Side-chain changes in a minibinder against a TACK group aspartic protease

The target is a clan AA aspartic protease from the TACK group.

Target sequence: MGVRVRVSIRYKENNITTVALVNSGYESEIPEIHLPLALARRLGLPLERLRAERYRVVGSETTTYVLGYVEVKVITEDRESEWVRARAVSVPGEPEVLLGDAIIEELGIDVVKPRSGLWRFIDEEKLRRSEEAEYWVE

Starting binder: GSITIDETGVYVKGIDIKDPDDVLKLWLKLDKLKQKMYKELKKEIAGKSEEEQKKLLKQFMEDFVEVQLIFLYGKPGNMKKHLKLALKVAKYLQ

Predicted starting complex, target first:
């Protein structure tokens, strides 16, 4: 079980709302978001201009592909975060939107009880429940 | 390009899976093929119930992801289970 939040992702004139996984263990030096290729296509990111960026994780070798830059905000029933500019990346086979730890901080997300699915905006005491996962397969 | 599939993996002529640029080229080709095959499947099953169509399309997408990873990473672990789809994909890529 992971903590998931509803986000809006914007690229140029295109805006898509979906659910993103917060606590995937995704580390990044800058605000970064993983987008499934299907979502990136729908957003209109220029897939023909992708470039590889290589990461090596202990015990495995991982390559990510830089898609460009997008803007991201968290959306709830009563509040939205500010837009945060993030580097968009993609890896084959990952159908969820994943938030890197740097953008989680910039969006103001605090995971309070990860097993129970509870989070808050860092500047609030109000606890919010995780959303259901959304998978991008086409 | 010729493609060889056996129990040790998938080998695509002109593609070095240790080269990220080659992997990217293959990934984009596979993604376009996925869209084509999805549309073909949708037409083939149009006479079935809405519930059954959802199930079959979901299964195809899950199976394609596995075949896609086999092609991109050369991992034979699921090849036996997905051999029919892998051979069909190989035929389309040639």
């Amino acid at each position: 079980m992971g903590v998931r939040v509803r986000v809006s992702i914007r690229y140029k004139e295109n805006n898509i709302t979906t659910v993103a996984l917060v606590n995937s263990g995704y580390e990044s030096e800058i605000p970064e978001i993983h987008l499934p290729l299907a979502l990136a296509r729908r957003l209109g990111l220029p897939l023909e201009r992708l470039r590889a960026e290589r990461y090596r994780v202990v015990g495995s070798e991982t390559t990510t592909y830089v898609l460009g830059y997008v803007e991201v905000k968290v959306i709830t029933e009563d509040r939205e975060s500010e837009w945060v500019r993030a580097r968009a990346v993609s890896v084959p086979g990952e159908p969820e939107v994943l938030l890197g730890d740097a953008i989680i901080e910039e969006l103001g997300i605090d995971v309070v009880k990860p097993r129970s699915g509870l989070w808050r905006f860092i500047d609030e005491e109000k606890l919010r429940r995780s959303e259901e996962a959304e998978y991008w397969v086409e | 390009g010729s493609i060889t599939i056996d129990e040790t993996g998938v080998y695509v002529k002109g593609i070095d899976i240790k080269d990220p640029d080659d992997v990217l080229k293959l990934w984009l080709k596979l993604d376009k093929l996925k869209q084509k095959m999805y549309k073909e499947l949708k037409k083939e099953i149009a006479g079935k119930s809405e519930e059954e169509q959802k199930k079959l399309l979901k299964q195809f997408m899950e199976d394609f992801v596995e075949v896609q990873l086999i092609f991109l990473y050369g991992k034979p672990g699921n090849m036996k289970k997905h051999l029919k789809l892998a051979l069909k994909v190989a035929k389309y890529l040639q």

Nothing here has been tested at the bench: all structures and effects on binding are computed.

1. The predicted outcome of P20K, V23Q, W27F and D31Y is a large loss of engagement, with no reliable placement on the target. In the starting design, the binder's first helix lays W27 against target L37, Y65, S90, V91 and P92, while D31 forms a salt bridge with target R41. A smaller ring and a lost charge could both matter, although the four changes cannot be separated.

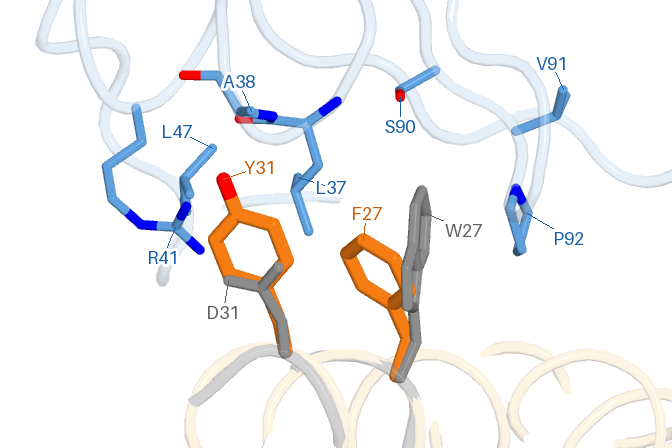
W27F and D31Y overlaid on the earlier pose near target L37, R41 and P92, with old side chains gray, new ones orange and target residues blue. In every panel, a dashed line is a polar contact in that particular model; the text counts only contacts that most of the models share.

2. The binder with L28I, L69K and Y73I is predicted to fall far short of the working design, still the starting sequence, and its position becomes uncertain. Binder L28 rests against target L37, and L69 against target P92, which Y73 grazes. Lysine may be a poor partner for that nonpolar proline ring.

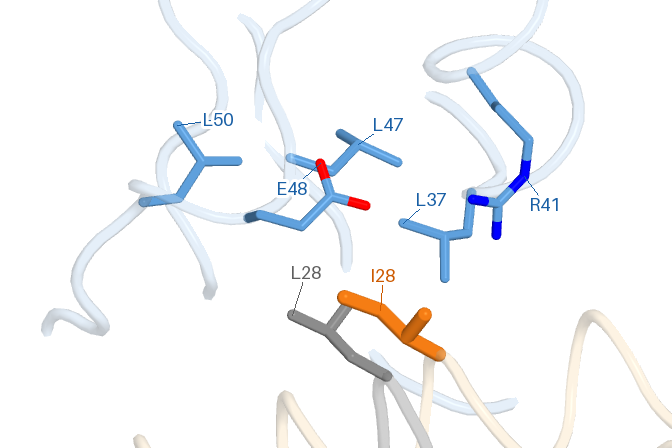
L28I beside target L37, L47 and L50.

3. D31I, V65Q and L69I are predicted to leave a much poorer binder, without a dependable pose. Isoleucine cannot keep the salt bridge from binder D31 to target R41. The other changes reshape the second helix where it meets target G93 and P92, so the cause may be shared.

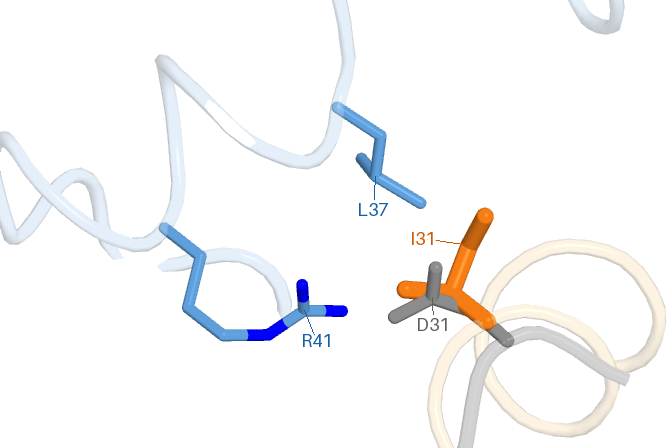
D31I overlaid on the earlier pose beside target L37 and R41.

4. Together, K34R, M61A, E62L and Q68E boost predicted binding, and this variant becomes the working design. Where binder K34 only brushes target V137, arginine hydrogen-bonds to that residue's backbone and lies against target E138. Binder A61 retains methionine's contact with V137, L62 and E68 make no lasting contact, and L69 gains one with target G93. Arginine's reach is a plausible contributor, but is not tested alone.

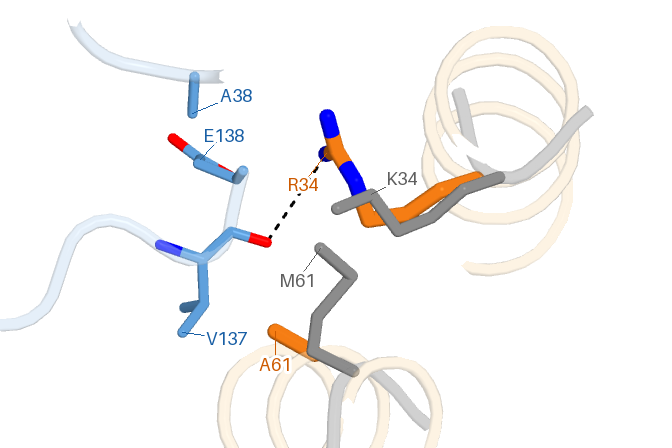
K34R and M61A near target A38, V137 and E138.

5. Judged against the working design, the P20N, W27V and D31Q variant's modelled hold is far looser, and its placement unresolved. Valine has little of the surface that binder W27 spreads across the target, and glutamine lacks the charge that pairs D31 with target R41. The proline lying against target A52 and T63 also goes.

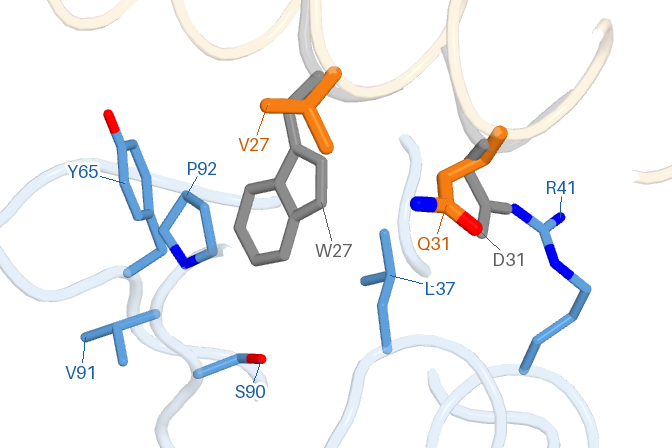
W27V and D31Q overlaid on the earlier pose near target L37, R41, Y65 and P92.

6. Introducing L28Q brings a decline in predicted binding and leaves the pose in doubt. Binder L28 only skims target L37, L47 and L50, but all three are leucines. A polar amide probably suits this greasy neighbourhood poorly, even at its edge.

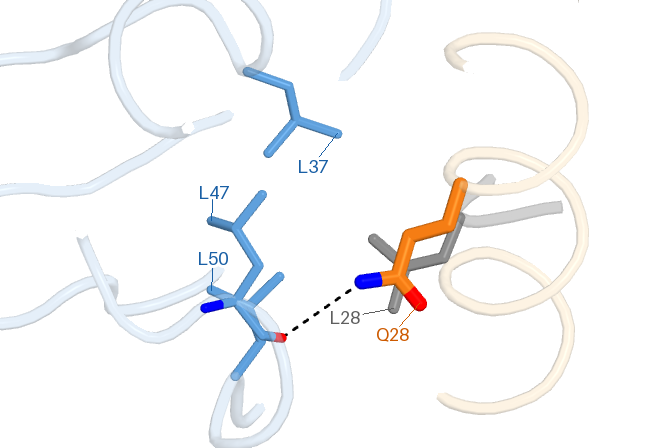
L28Q beside target L37, L47 and L50.

7. The computed outcome of P20K, V23Q, L24Q and W27F is a severe loss, with no settled arrangement. All four original binder residues touch target Y65, V23 only faintly, and L24 also meets target L50. Making this face more polar while shrinking its largest ring may undo the fit, even with D31 retained.

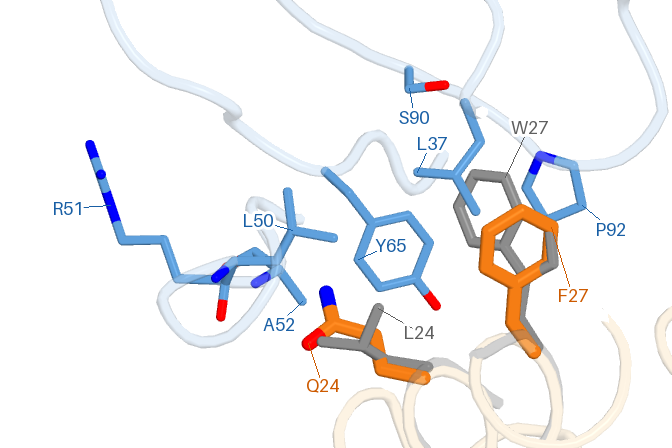
W27F and L24Q overlaid on the earlier pose near target L37, L50, Y65 and P92.

8. The binder with K18F, R34M and Q35E is expected to underperform the working design badly, and cannot be placed with confidence. Methionine cannot make the side-chain hydrogen bond from binder R34 to the backbone of target V137. Binder Q35 lies against target R41, where glutamate might seem welcome, but any benefit is hidden in this combination.

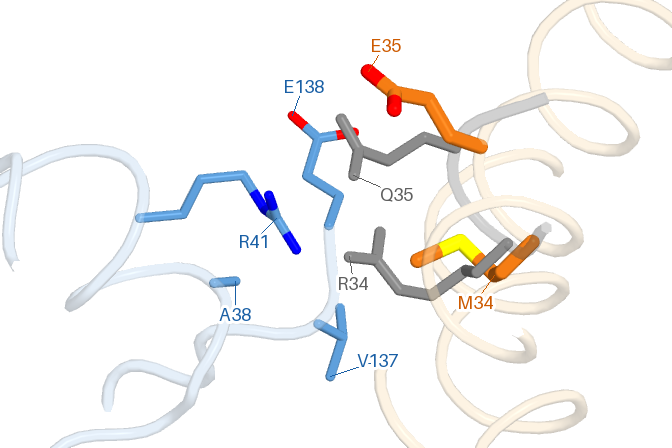
R34M and Q35E overlaid on the earlier pose near target R41, V137 and E138.

9. L24G, L28A, Q35M and A61M are predicted to leave a far poorer binder with an uncertain pose. Trimming both binder leucines removes nonpolar surface facing target L50, and glycine may also loosen the helix. Methionine at 61 is less suspect, since the starting design accommodates it against target V137.

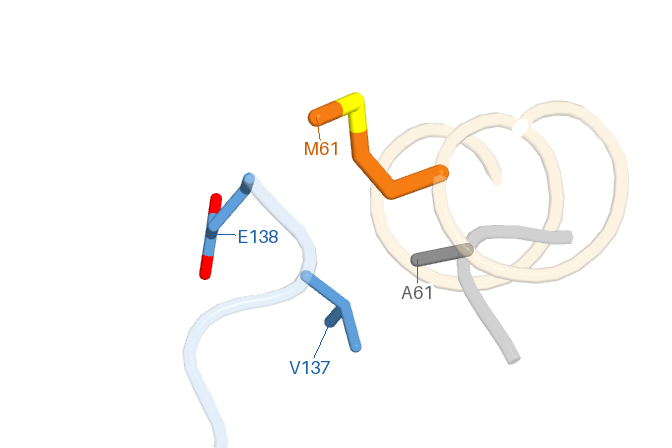
A61M beside target V137 and E138.

10. L24F, L28N, R34L and Y38W sharply reduce predicted binding, and no trustworthy complex emerges. The changes disturb both ends of the first helix: the leucines near target L50, and R34 and Y38, which hydrogen-bond to target V137 and E138 respectively. No single change can be blamed.

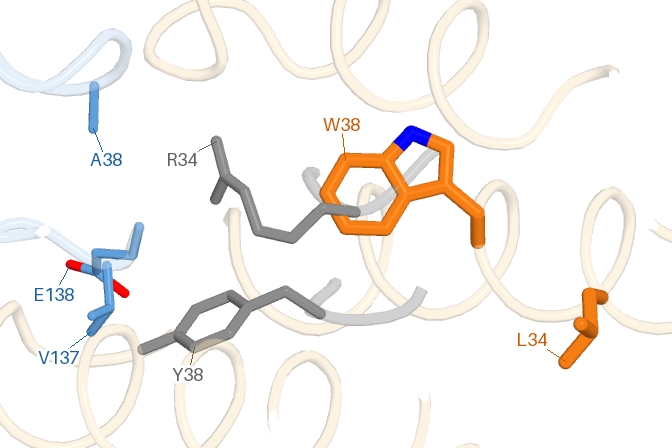
R34L and Y38W overlaid on the earlier pose near target A38, V137 and E138.

11. The Y38E variant's predicted hold is much looser, and its position unclear. Binder Y38 both lies against target E138 and hydrogen-bonds to it. Glutamate removes the ring and would put one negative charge beside another, either of which could explain the loss.

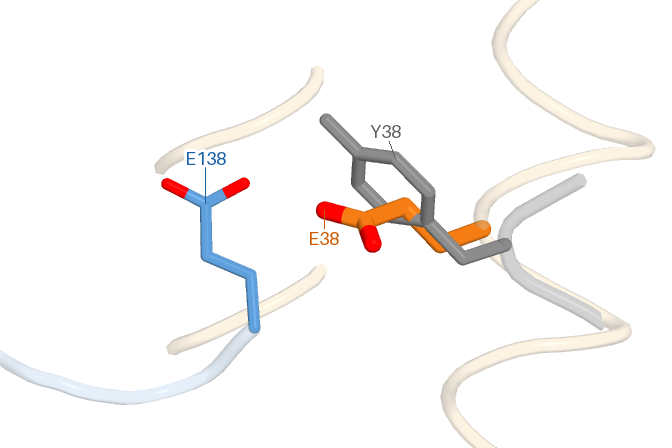
Y38E beside target E138.

12. Introducing Y38F gives essentially no shift in predicted binding, and the working design keeps tyrosine. Phenylalanine loses the hydrogen bond to target E138 but still rests against it. Read alongside Y38E, this suggests that the hydroxyl is dispensable provided the ring stays.

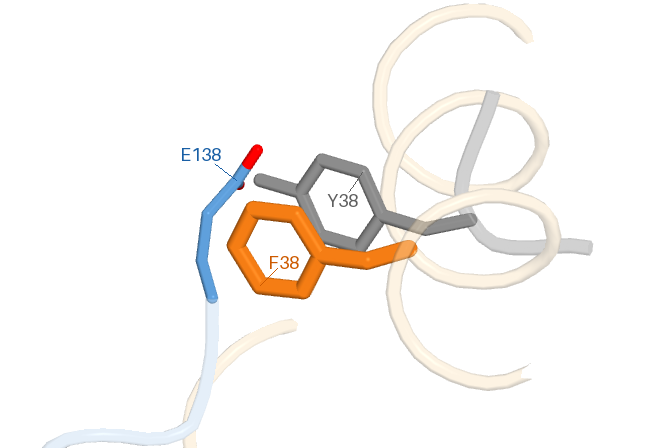
Y38F beside target E138.

13. The predicted outcome of V65S is a large improvement, and the change is carried forward. Valine touches target G93, whereas serine reaches both G93 and P95. Elsewhere, binder Y38 gains contact with target V137, K58 meets target Y135, and K42 forms a salt bridge with target E138, which R34 no longer lies against. The smaller, unbranched side chain may let the helix settle closer to the target loop.

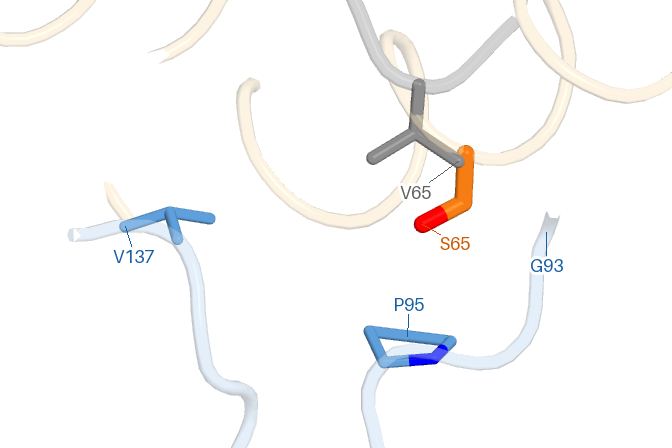
V65S near target G93, P95 and V137.

14. The binder with A61P, L62M and Y73I is predicted to trail the working design by a wide margin, with no credible pose. Binder L62 now rests on target Y135, A61 grazes it, and Y73 lies against target P92. Proline probably distorts the second helix, though the other replacements may add to the damage.

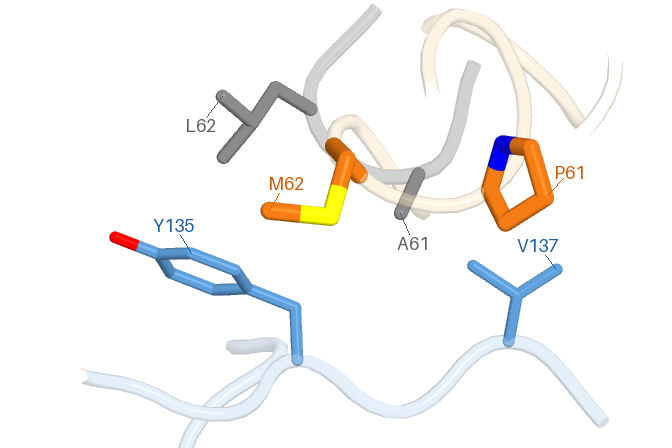
L62M and A61P near target Y135 and V137.

15. L24F is predicted to leave a much poorer binder. Phenylalanine keeps leucine's contact with target Y65 but loses target L50. Binder P20 also parts from target A52, and the salt bridge from K42 to target E138 breaks. New contacts, including binder L28 with target L47, do not compensate. The bulkier ring appears to shift the binder's seating, so hydrophobicity alone seems insufficient here.

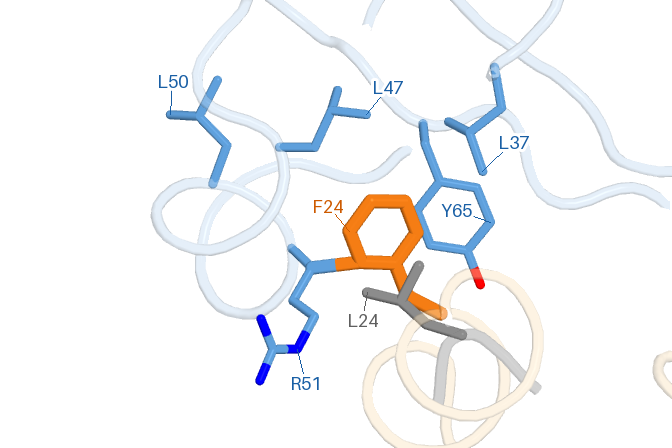
L24F among target L37, L47, L50 and Y65.

16. D19N leaves predicted binding about as it was and is not adopted. Neither aspartate nor asparagine at this binder loop position keeps in contact with the target, so the charge seems to matter little.

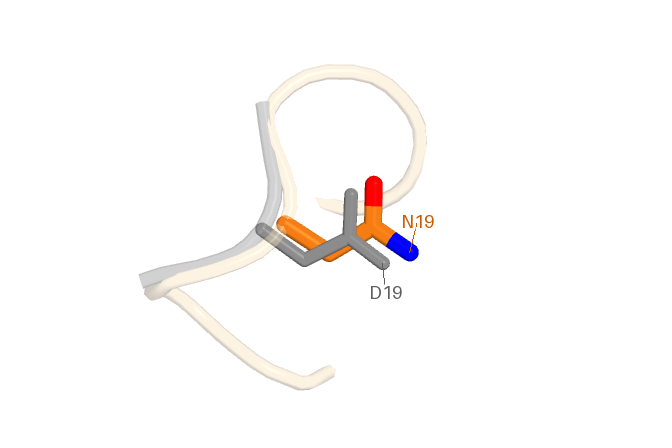
D19N, with no target residue close enough to be drawn.

17. The P20Y, K54I and L62D variant's computed hold is far looser, and its placement doubtful. Binder P20 sits against target A52 and T63, with a backbone hydrogen bond to target Y65, and tyrosine may be too large there. Aspartate also replaces the leucine resting on target Y135, while isoleucine removes a positive charge near target E132.

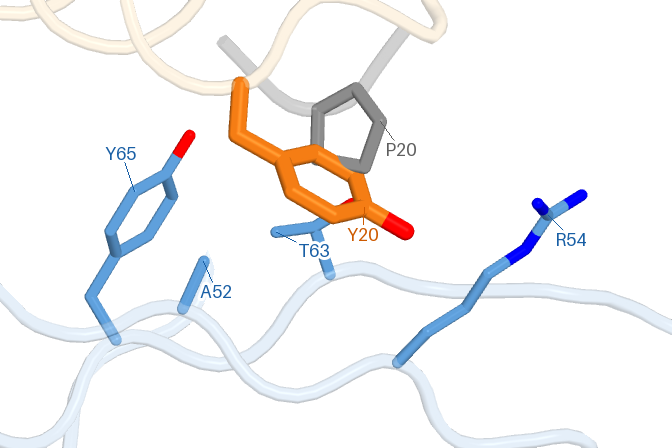
P20Y near target A52, T63 and Y65.

18. Introducing K13E, L57K and L87K improves predicted binding, and all three enter the working design. None of these binder positions has a persistent contact with the target before or after, so the contacts do not explain the gain.

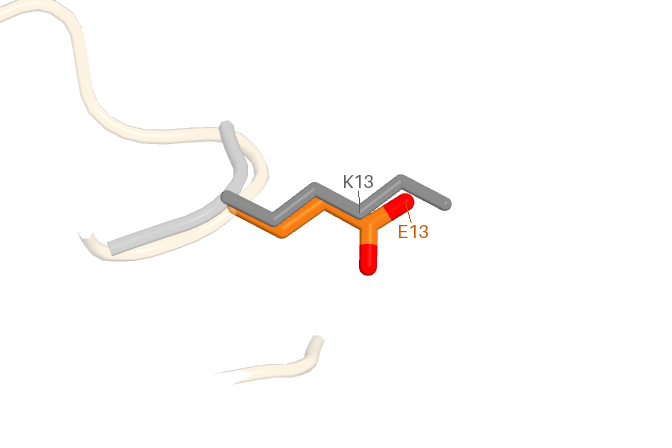
K13E, with no target residue close enough to be drawn.

19. The predicted outcome of W27K, Q35D and F60V is a large loss, with no reliable pose. Lysine replaces the broad ring of binder W27 with a narrow, charged chain facing target L37, V91 and P92. Valine also shortens the side chain that meets target V137 from position 60, and either change could contribute.

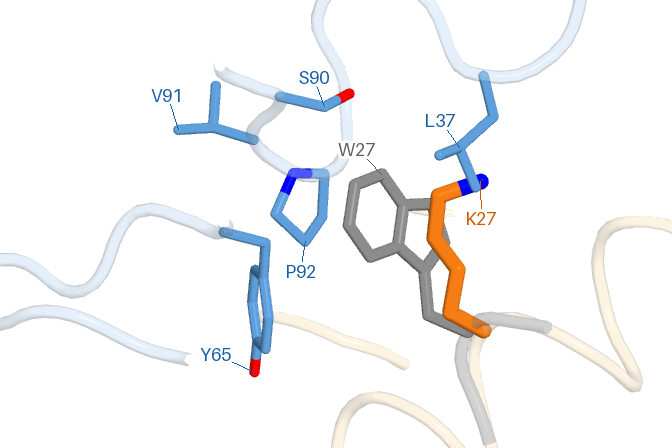
W27K overlaid on the earlier pose near target L37, Y65, V91 and P92.

The best design overall is variant 18, which carries K13E, K34R, L57K, M61A, E62L, V65S, Q68E and L87K. It is predicted to bind far better than the starting design, with a confidently modelled interface.

Final binder: GSITIDETGVYVEGIDIKDPDDVLKLWLKLDKLRQKMYKELKKEIAGKSEEEQKKLKKQFALDFSEVELIFLYGKPGNMKKHLKLAKKVAKYLQ

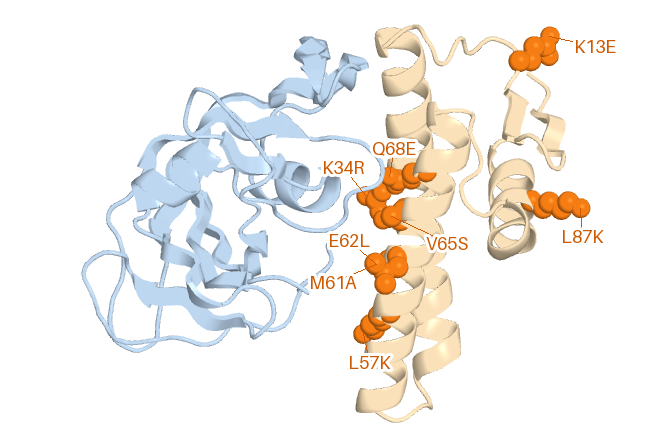
The final complex, with the target pale blue, the binder pale orange and side chains that differ from the start as orange spheres.

Against this target, the predictions favor a closely fitted, largely nonpolar first helix: binder P20 against target A52 and Y65, L24 against target L50 and Y65, and W27 across target L37, Y65 and S90 to P92. Binder D31 adds a salt bridge to target R41. Every variant altering P20, W27 or D31 fares much worse in prediction, though always with other changes present.

At the target loop from P92 to P95, the predictions favor a small serine at binder position 65, the one isolated change with a large gain. Around it, binder E68 hydrogen-bonds to the backbone of target G93, while L69, L72 and Y73 supply nonpolar contact.

Along the target's C-terminal stretch, they favor an aromatic ring at binder position 38, either tyrosine or phenylalanine. Binder F60 and L62 cover target V137 and Y135, and K42 and K54 pair with target E138 and E132. Binder R34 hydrogen-bonds to the backbone of V137, despite lying near the like charge of target R41. The clearest things to avoid, each predicted to weaken binding on its own, are a bulky phenylalanine at binder position 24, a polar glutamine at 28 and an acidic glutamate at 38.